# Designing a minibinder against a glutathione S-transferase N-terminal domain-containing protein

Target, from Candidatus Paracaedibacteraceae: MKKFILGAFALSMISACDARRNQPLPQDTVVNSDKKEAEVVIYTSDLCSWCTSAKDILNEQKIAYREINVRGNKKLIDEMEAKTGKRTVPQIVINGEHIGSYLSLASESMSGDLDKRLGRDKKEA

Starting binder, 67 residues: SLDDAFDAVESAMEGEENSLEQQARAVADYITRLRRAENDGGGLSEKERKQLSLLKDIYKKILKKMA

Modelled complex:
Amino acid sequence: MKKFILGAFALSMISACDARRNQPLPQDTVVNSDKKEAEVVIYTSDLCSWCTSAKDILNEQKIAYREINVRGNKKLIDEMEAKTGKRTVPQIVINGEHIGSYLSLASESMSGDLDKRLGRDKKEA
Amino acid sequence: SLDDAFDAVESAMEGEENSLEQQARAVADYITRLRRAENDGGGLSEKERKQLSLLKDIYKKILKKMA
């Protein structure tokens, strides 16, 4: 009978149990510091000078955007109304949130709120 | 309120329904409201100052389009 005592063990058997299978991890297991790529959509039409002015803001800020020209297209106008409550242009939607028209875009550009929506609040150089 | 006036100006600038003259009038009215709030409220917040500057620039743009 030797000395093999079963040292019971001890320890840290804290294996984290797999309760995580029931739900996502509480925190992201990949530390992805990349901001989600912002999805910027602008609804425009032909002969719309404030649409041009809104795009000038986006271009000056080097923001990638998708332009949806709704001229003569009832389906696209209905889509815009469903997302924004408006049937007039321009309308700007960022990450699925309607932020407003030209005045709202320009105001948020000046205040820095636009940068926050785009995930640029960590001071771009 | 000033928020309602902001929305009224923004709506006036959307689409093709309002003439440039109507847009200029809406912008001028909001500028007037901001200046009254400045006098009555002891100054404008930083956000309101930026809005005032923006509205003045927009007013100039509208006048250029009318020329």
């Amino acid at each position: 009978m030797k000395k093999f005592i079963l040292g019971a063990f001890a320890l840290s058997m804290i294996s984290a149990c797999d309760a995580r299978r029931n739900q996502p991890l509480p925190q992201d297991t990949v530390v992805n510091s990349d901001k989600k790529e912002a999805e910027v959509v602008i609804y425009t039409s032909d002969l719309c000078s404030w649409c041009t002015s809104a795009k000038d803001i986006l271009n000056e800020q080097k923001i990638a955007y998708r332009e949806i020209n709704v001229r003569g297209n009832k389906k696209l106008i209905d889509e815009m109304e469903a997302k924004t409550g408006k049937r007039t242009v321009p309308q700007i939607v960022i990450n699925g949130e309607h932020i407003g028209s030209y005045l709202s875009l320009a105001s948020e550009s000046m205040s820095g709120d636009l940068d926050k929506r785009l995930g640029r609040d960590k001071k771009e150089a | 309120s000033l928020d309602d006036a902001f929305d009224a100006v923004e709506s006036a600038m959307e689409g093709e329904e309002n003439s440039l003259e109507q847009q200029a009038r809406a912008v001028a009215d909001y500028i007037t409201r901001l200046r009254r709030a400045e006098n009555d409220g002891g100054g404008l917040s930083e956000k309101e100052r930026k809005q005032l500057s923006l509205l003045k620039d927009i007013y100039k743009k509208i006048l250029k389009k009318m020329a």

The site on the target includes helical residues around W50, a second helical stretch from Y102 to M110, and loop and strand residues at K86–Q91, G100 and S101. All structures and effects on binding here are computed, not measured, and may be mistaken. Each round makes substitutions in the binder, working from the running best and being compared with it.

## Helix 1 and the following loop

Round 1. Binder F6, in helix 1, rests against target L103, S104 and S107, while loop residue G15 forms a backbone hydrogen bond with target V89. What does F6A+G15A do?

Prediction: The pair comes out behind, and the starting design stays. A6 only grazes target L103 and A15 makes no lasting contact, although binder Q51 gains a hydrogen bond to target S107. Losing the ring's surface, glycine's backbone freedom, or both could be responsible.

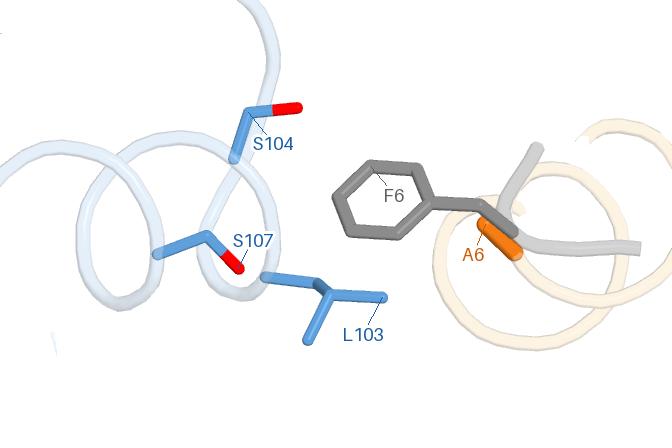
F6A beside target L103, S104 and S107, with the old side chain gray, the new one orange and target residues blue. The close-ups each come from a single predicted structure, whose polar contacts are dashed; only those that persist from model to model count as bonds in the text.

Round 2. Binder M13, in helix 1, lies against the rings of target W50 and Y102. How does M13Q fare?

Prediction: Predicted affinity increases, and Q13 is carried forward. It touches only W50, binder F6 loses target S107, and binder Q51 hydrogen-bonds to that serine instead. The contacts do not clearly explain the gain, since the same Q51 bond appears in round 1.

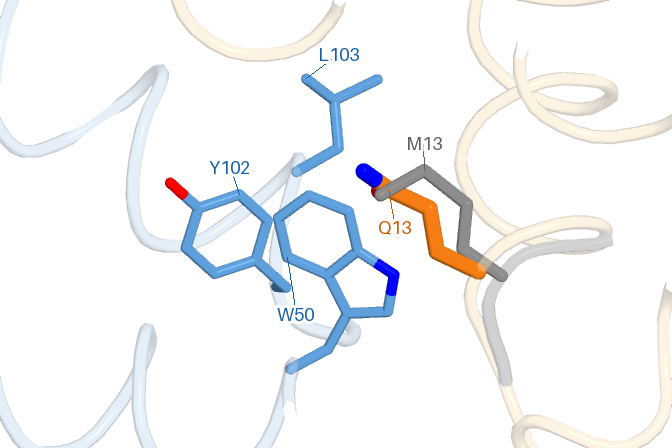
M13Q with target W50, Y102 and L103.

## Helix 3 and the flanks of the interface

Round 3. In helix 3, binder E48 has no stable target contact, and K65 now just brushes target S49 and W50. What follows from E48D+K65M?

Prediction: Predicted binding is improved, and both substitutions join the running best. D48 remains out of contact, whereas M65 settles against target S49 and W50. An uncharged, flexible side chain plausibly suits the tryptophan's surface, but neither substitution is tested alone.

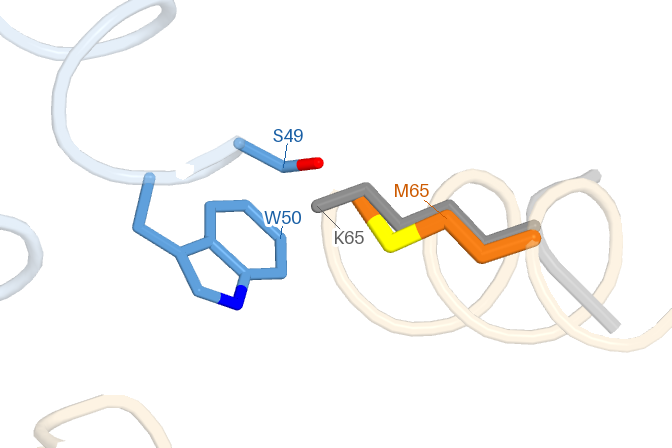
K65M with target S49 and W50.

Round 4. One helical turn away, binder K61 leans on target W50. What is the effect of K61S?

Prediction: The predicted effect is strongly negative, so K61 stays. No reliable bound arrangement emerges, leaving no new contacts to interpret. Lysine's long hydrocarbon stem can cover part of an aromatic ring, and serine is probably too short to do so.

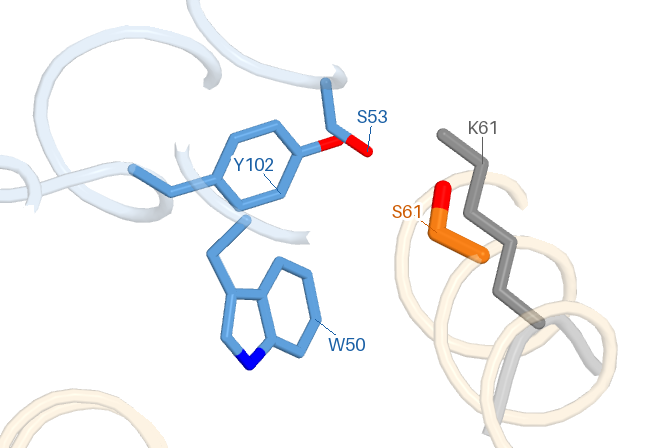
K61S with target W50, S53 and Y102.

Round 5. Binder E16 sits in the loop after helix 1 and has no persistent contact with the target. How does E16P compare?

Prediction: It comes out far behind and is dropped. P16 lightly touches target L47, and binder M65 loses its contact with target W50. Proline restricts the backbone and lacks an amide hydrogen, so it may distort the loop and shift how the binder sits.

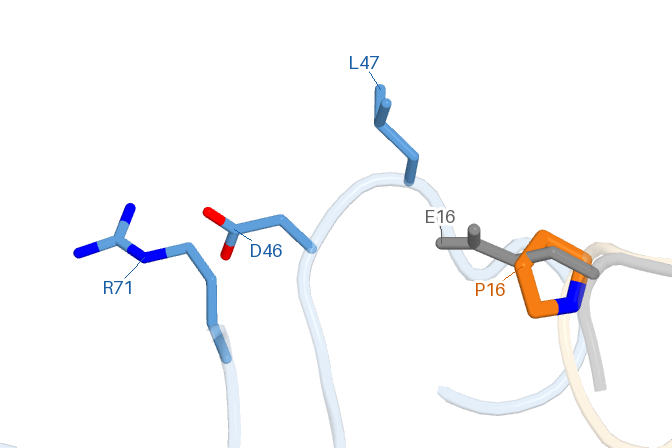
E16P with target D46, L47 and R71.

Round 6. Binder Y30, in helix 2, makes no regular target contact. Binder K50, in helix 3, touches target M110 and hydrogen-bonds to its backbone. What happens with Y30M+K50R?

Prediction: Predicted affinity decreases sharply, and neither substitution is kept. The complex cannot be modelled with confidence. Y30 might support the binder's own fold, or arginine might fit poorly near target M110, but this round cannot separate those possibilities.

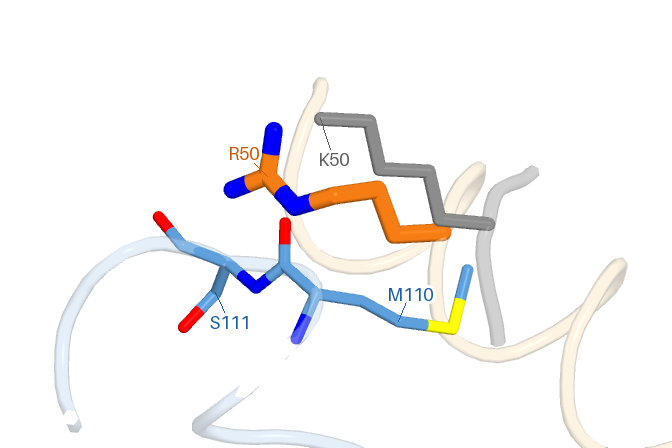
K50R with target M110 and S111.

## Around the target's G100–M110 stretch

Round 7. Binder E10, in helix 1, hydrogen-bonds to the backbone of target S101 and S104 and to the S104 side chain, while touching S101 and L103. What does E10L do?

Prediction: It is predicted to be very harmful, so E10 remains. The binder adopts a different pose, with L10 against target W50. A carboxylate suits the exposed backbone NH groups at the start of a helix, as found here on the target. Leucine cannot accept those hydrogen bonds, which likely help set the binder's orientation.

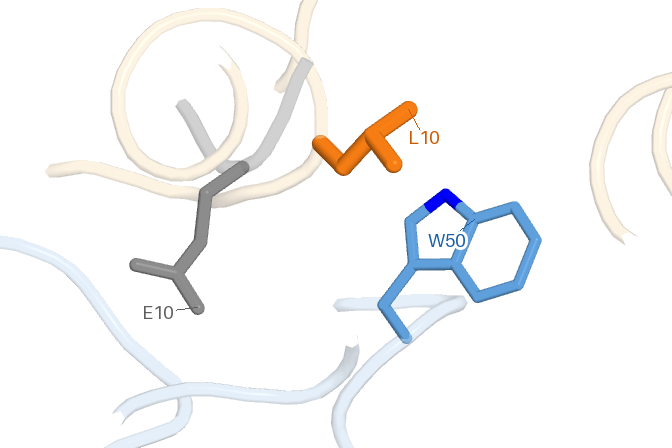
E10L with target W50, the old binder laid onto the new pose.

Round 8. Binder E10 holds that same network, and binder K50 contacts target M110 and its backbone. How does E10D+K50I fare?

Prediction: Predicted binding is greatly reduced, and the running best stands. D10 keeps the hydrogen bonds and adds others to the backbone of target Y102 and L103. I50 touches target M110 and S111 but loses the backbone bond. These contacts do not readily explain so large a drop, and either substitution could contribute.

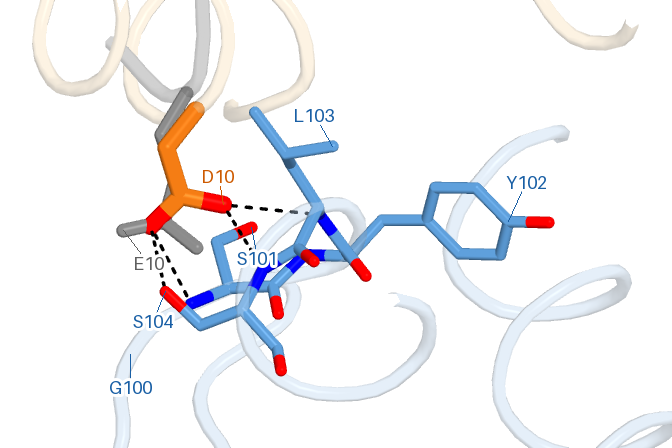
E10D with target G100, S101, Y102, L103 and S104.

Round 9. Binder Q13 touches only target W50. What comes of Q13L?

Prediction: Leucine comes out ahead, and L13 enters the running best. It contacts both target W50 and Y102. Methionine also reached both rings, so the advantage probably lies in fit: leucine is nonpolar, compact and less flexible, and it favors a helix.

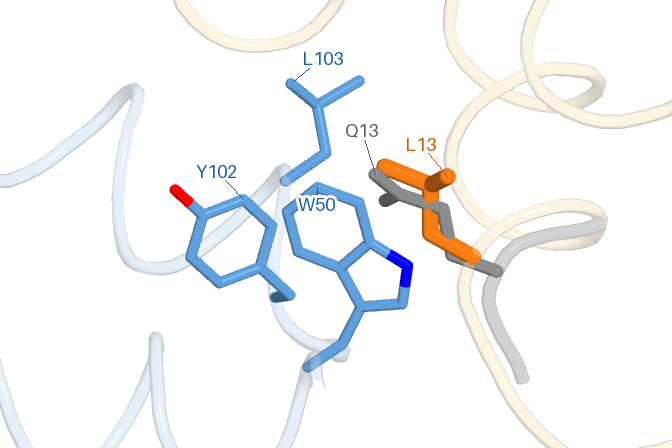
Q13L with target W50, Y102 and L103.

Round 10. Binder L54, in helix 3, nestles against target A106, S107 and M110. What is the effect of L54R?

Prediction: Predicted affinity decreases, and L54 is retained. R54 still reaches target A106 and M110 but not S107, and binder K50 no longer rests on M110. This largely nonpolar patch seems to offer little to compensate for bringing in a charge.

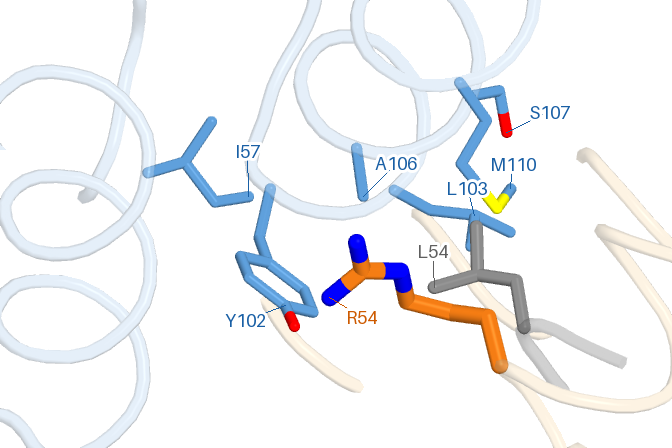
L54R with target I57, Y102, L103, A106, S107 and M110.

Round 11. Binder F6 covers target L103 and S104. Binder E10 touches target G100, S101 and L103 and hydrogen-bonds to S101 and S104. How does F6L+E10Y compare?

Prediction: The predicted effect is heavily negative, and both are discarded. L6 scarcely reaches target L103, and Y10 touches that residue without making the hydrogen bonds. Binder E14 also loses target T88 and Q91. Removing the carboxylate is a likely cause, given round 7, though L6 may share the blame.

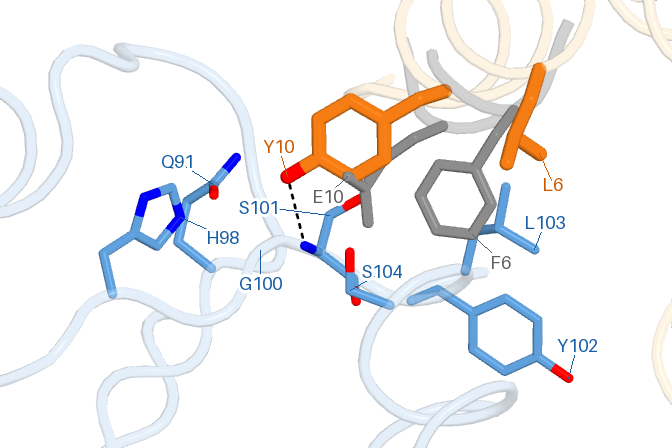
E10Y and F6L with target Q91, H98, G100, S101, Y102, L103 and S104.

Round 12. In the loop, binder E14 forms a salt bridge with target K86 and hydrogen bonds with T88 and Q91. What does E14Y do?

Prediction: It falls far behind in the prediction, so E14 stays. Y14 lies against target W50, P90, S101 and Y102 and hydrogen-bonds to the backbone of Y102 and L103. Binder L54 gains target L103, but binder E10 loses G100 and S101. The ring apparently abandons glutamate's polar partners and intrudes on the E10 site, at a cost its new contacts cannot repay.

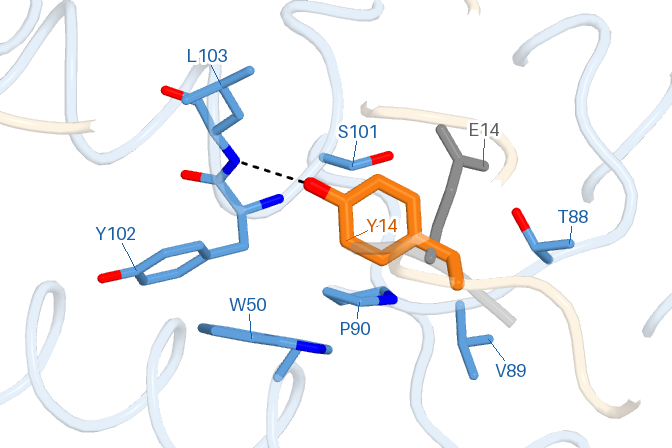
E14Y with target W50, T88, V89, P90, S101, Y102 and L103.

## Side chains facing target W50

Round 13. Binder I58, in helix 3, touches target W50 and Y102. What follows from I58V?

Prediction: Predicted binding is essentially unchanged, and the running best keeps I58. Valine, one carbon smaller, holds on to target W50 but loses Y102. Reaching the tyrosine from this position therefore seems to matter little.

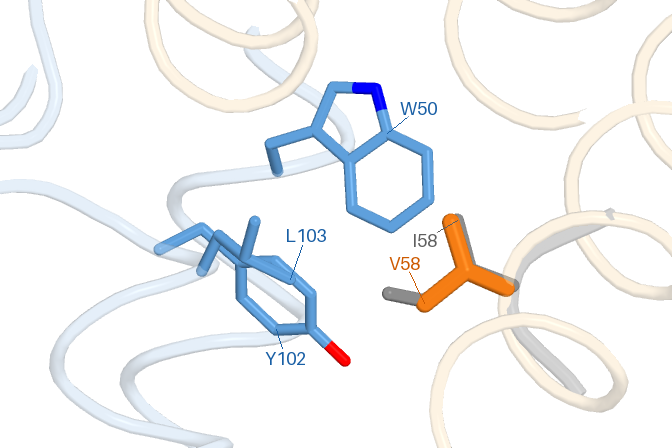
I58V with target W50, Y102 and L103.

Round 14. Binder E10 bonds to target S101 and S104, and binder L13 spans target W50 and Y102. What happens with E10D+L13A?

Prediction: Predicted affinity drops steeply, and the pair is set aside. D10 again bonds along the target backbone from S101 to S104, while A13 touches only W50. Binder S11 gains a hydrogen bond to target K86 and binder L54 reaches target L103, but binder E14 stops resting against target T88. Alanine may leave a gap, and the shorter acid may pull helix 1 out of place. Both designs containing D10 fare badly, which casts suspicion on it without isolating it.

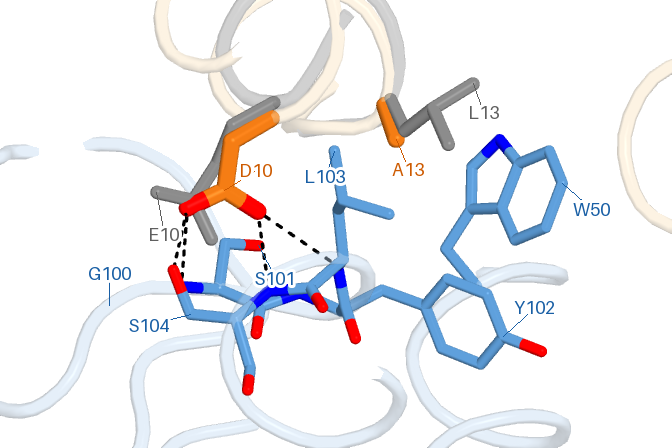
E10D and L13A with target W50, G100, S101, Y102, L103 and S104.

Round 15. Binder L13 sits against the two aromatic rings of target W50 and Y102. How does L13Y fare?

Prediction: The substitution is predicted to be severely harmful, and leucine remains. The model finds no convincing placement for the binder. A space that accommodates methionine, glutamine and leucine is probably too tight for a rigid tyrosine ring.

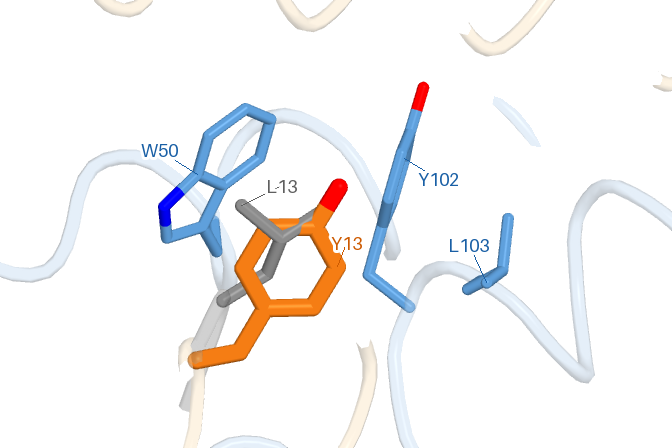
L13Y with target W50, Y102 and L103.

Round 16. Binder K50 rests on target M110, and binder I58 on target W50 and Y102. What is the effect of K50E+I58L?

Prediction: The pair is predicted to be harmless but no real help, so the running best stands. E50 still touches target M110, L58 keeps only W50, and binder M65 loses target S49. Unless the two effects cancel, position 50 seems to depend more on its side-chain stem than on its charge.

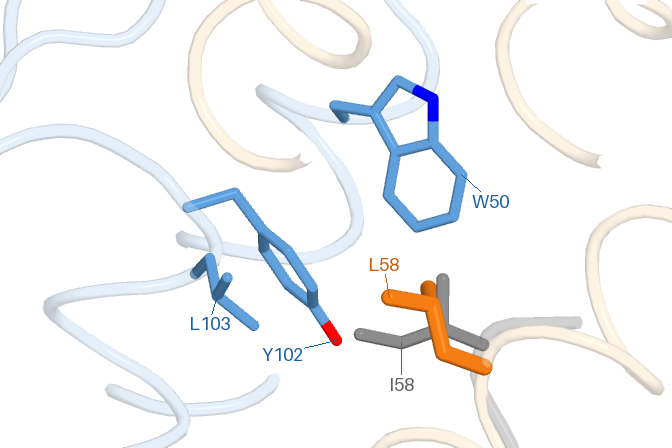
I58L with target W50, Y102 and L103.

## The whole interface

The overall best is the design from round 9, carrying M13L+E48D+K65M relative to the start. It comes out far ahead of the starting binder in the prediction, with a confidently modelled interface.

Its sequence: SLDDAFDAVESALEGEENSLEQQARAVADYITRLRRAENDGGGLSEKDRKQLSLLKDIYKKILKMMA

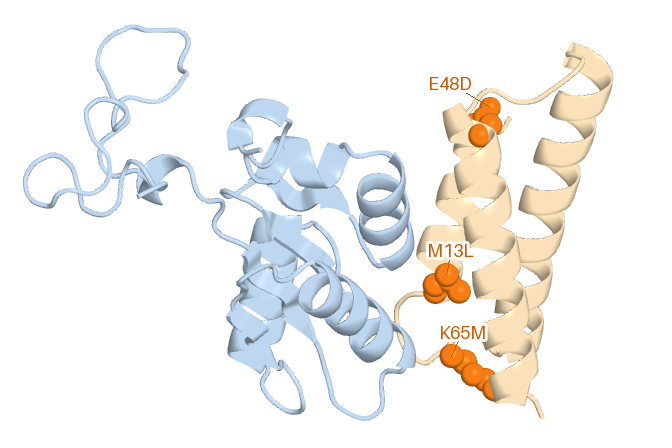
The final complex, with the target pale blue, the binder pale orange and side chains that differ from the start as orange spheres.

The predictions favor two glutamates on the binder: E10 against the backbone of target S101 and S104, and E14 among target K86, T88 and Q91. Beside them, binder G15 bonds to the backbone of target V89.

They also favor covering target W50. Leucine is the best residue tried at binder position 13, supported by a medium aliphatic side chain at 58, the long stem of K61, I62 and probably M65, with a hydrogen bond from Q23. Along the target's L103–M110 stretch, the preferred design places F6, V9 and L54 as nonpolar contacts and Q51 as a hydrogen-bond partner.

The substitutions predicted to be worth avoiding are leucine at binder position 10, tyrosine at 13 or 14, proline at 16, arginine at 54 and serine at 61. Aspartate or tyrosine at 10 and smaller residues at 6 are suspect, though tested only in pairs. In these models, keeping the polar anchors in place and fitting the nonpolar side chains around them matters more than adding contacts.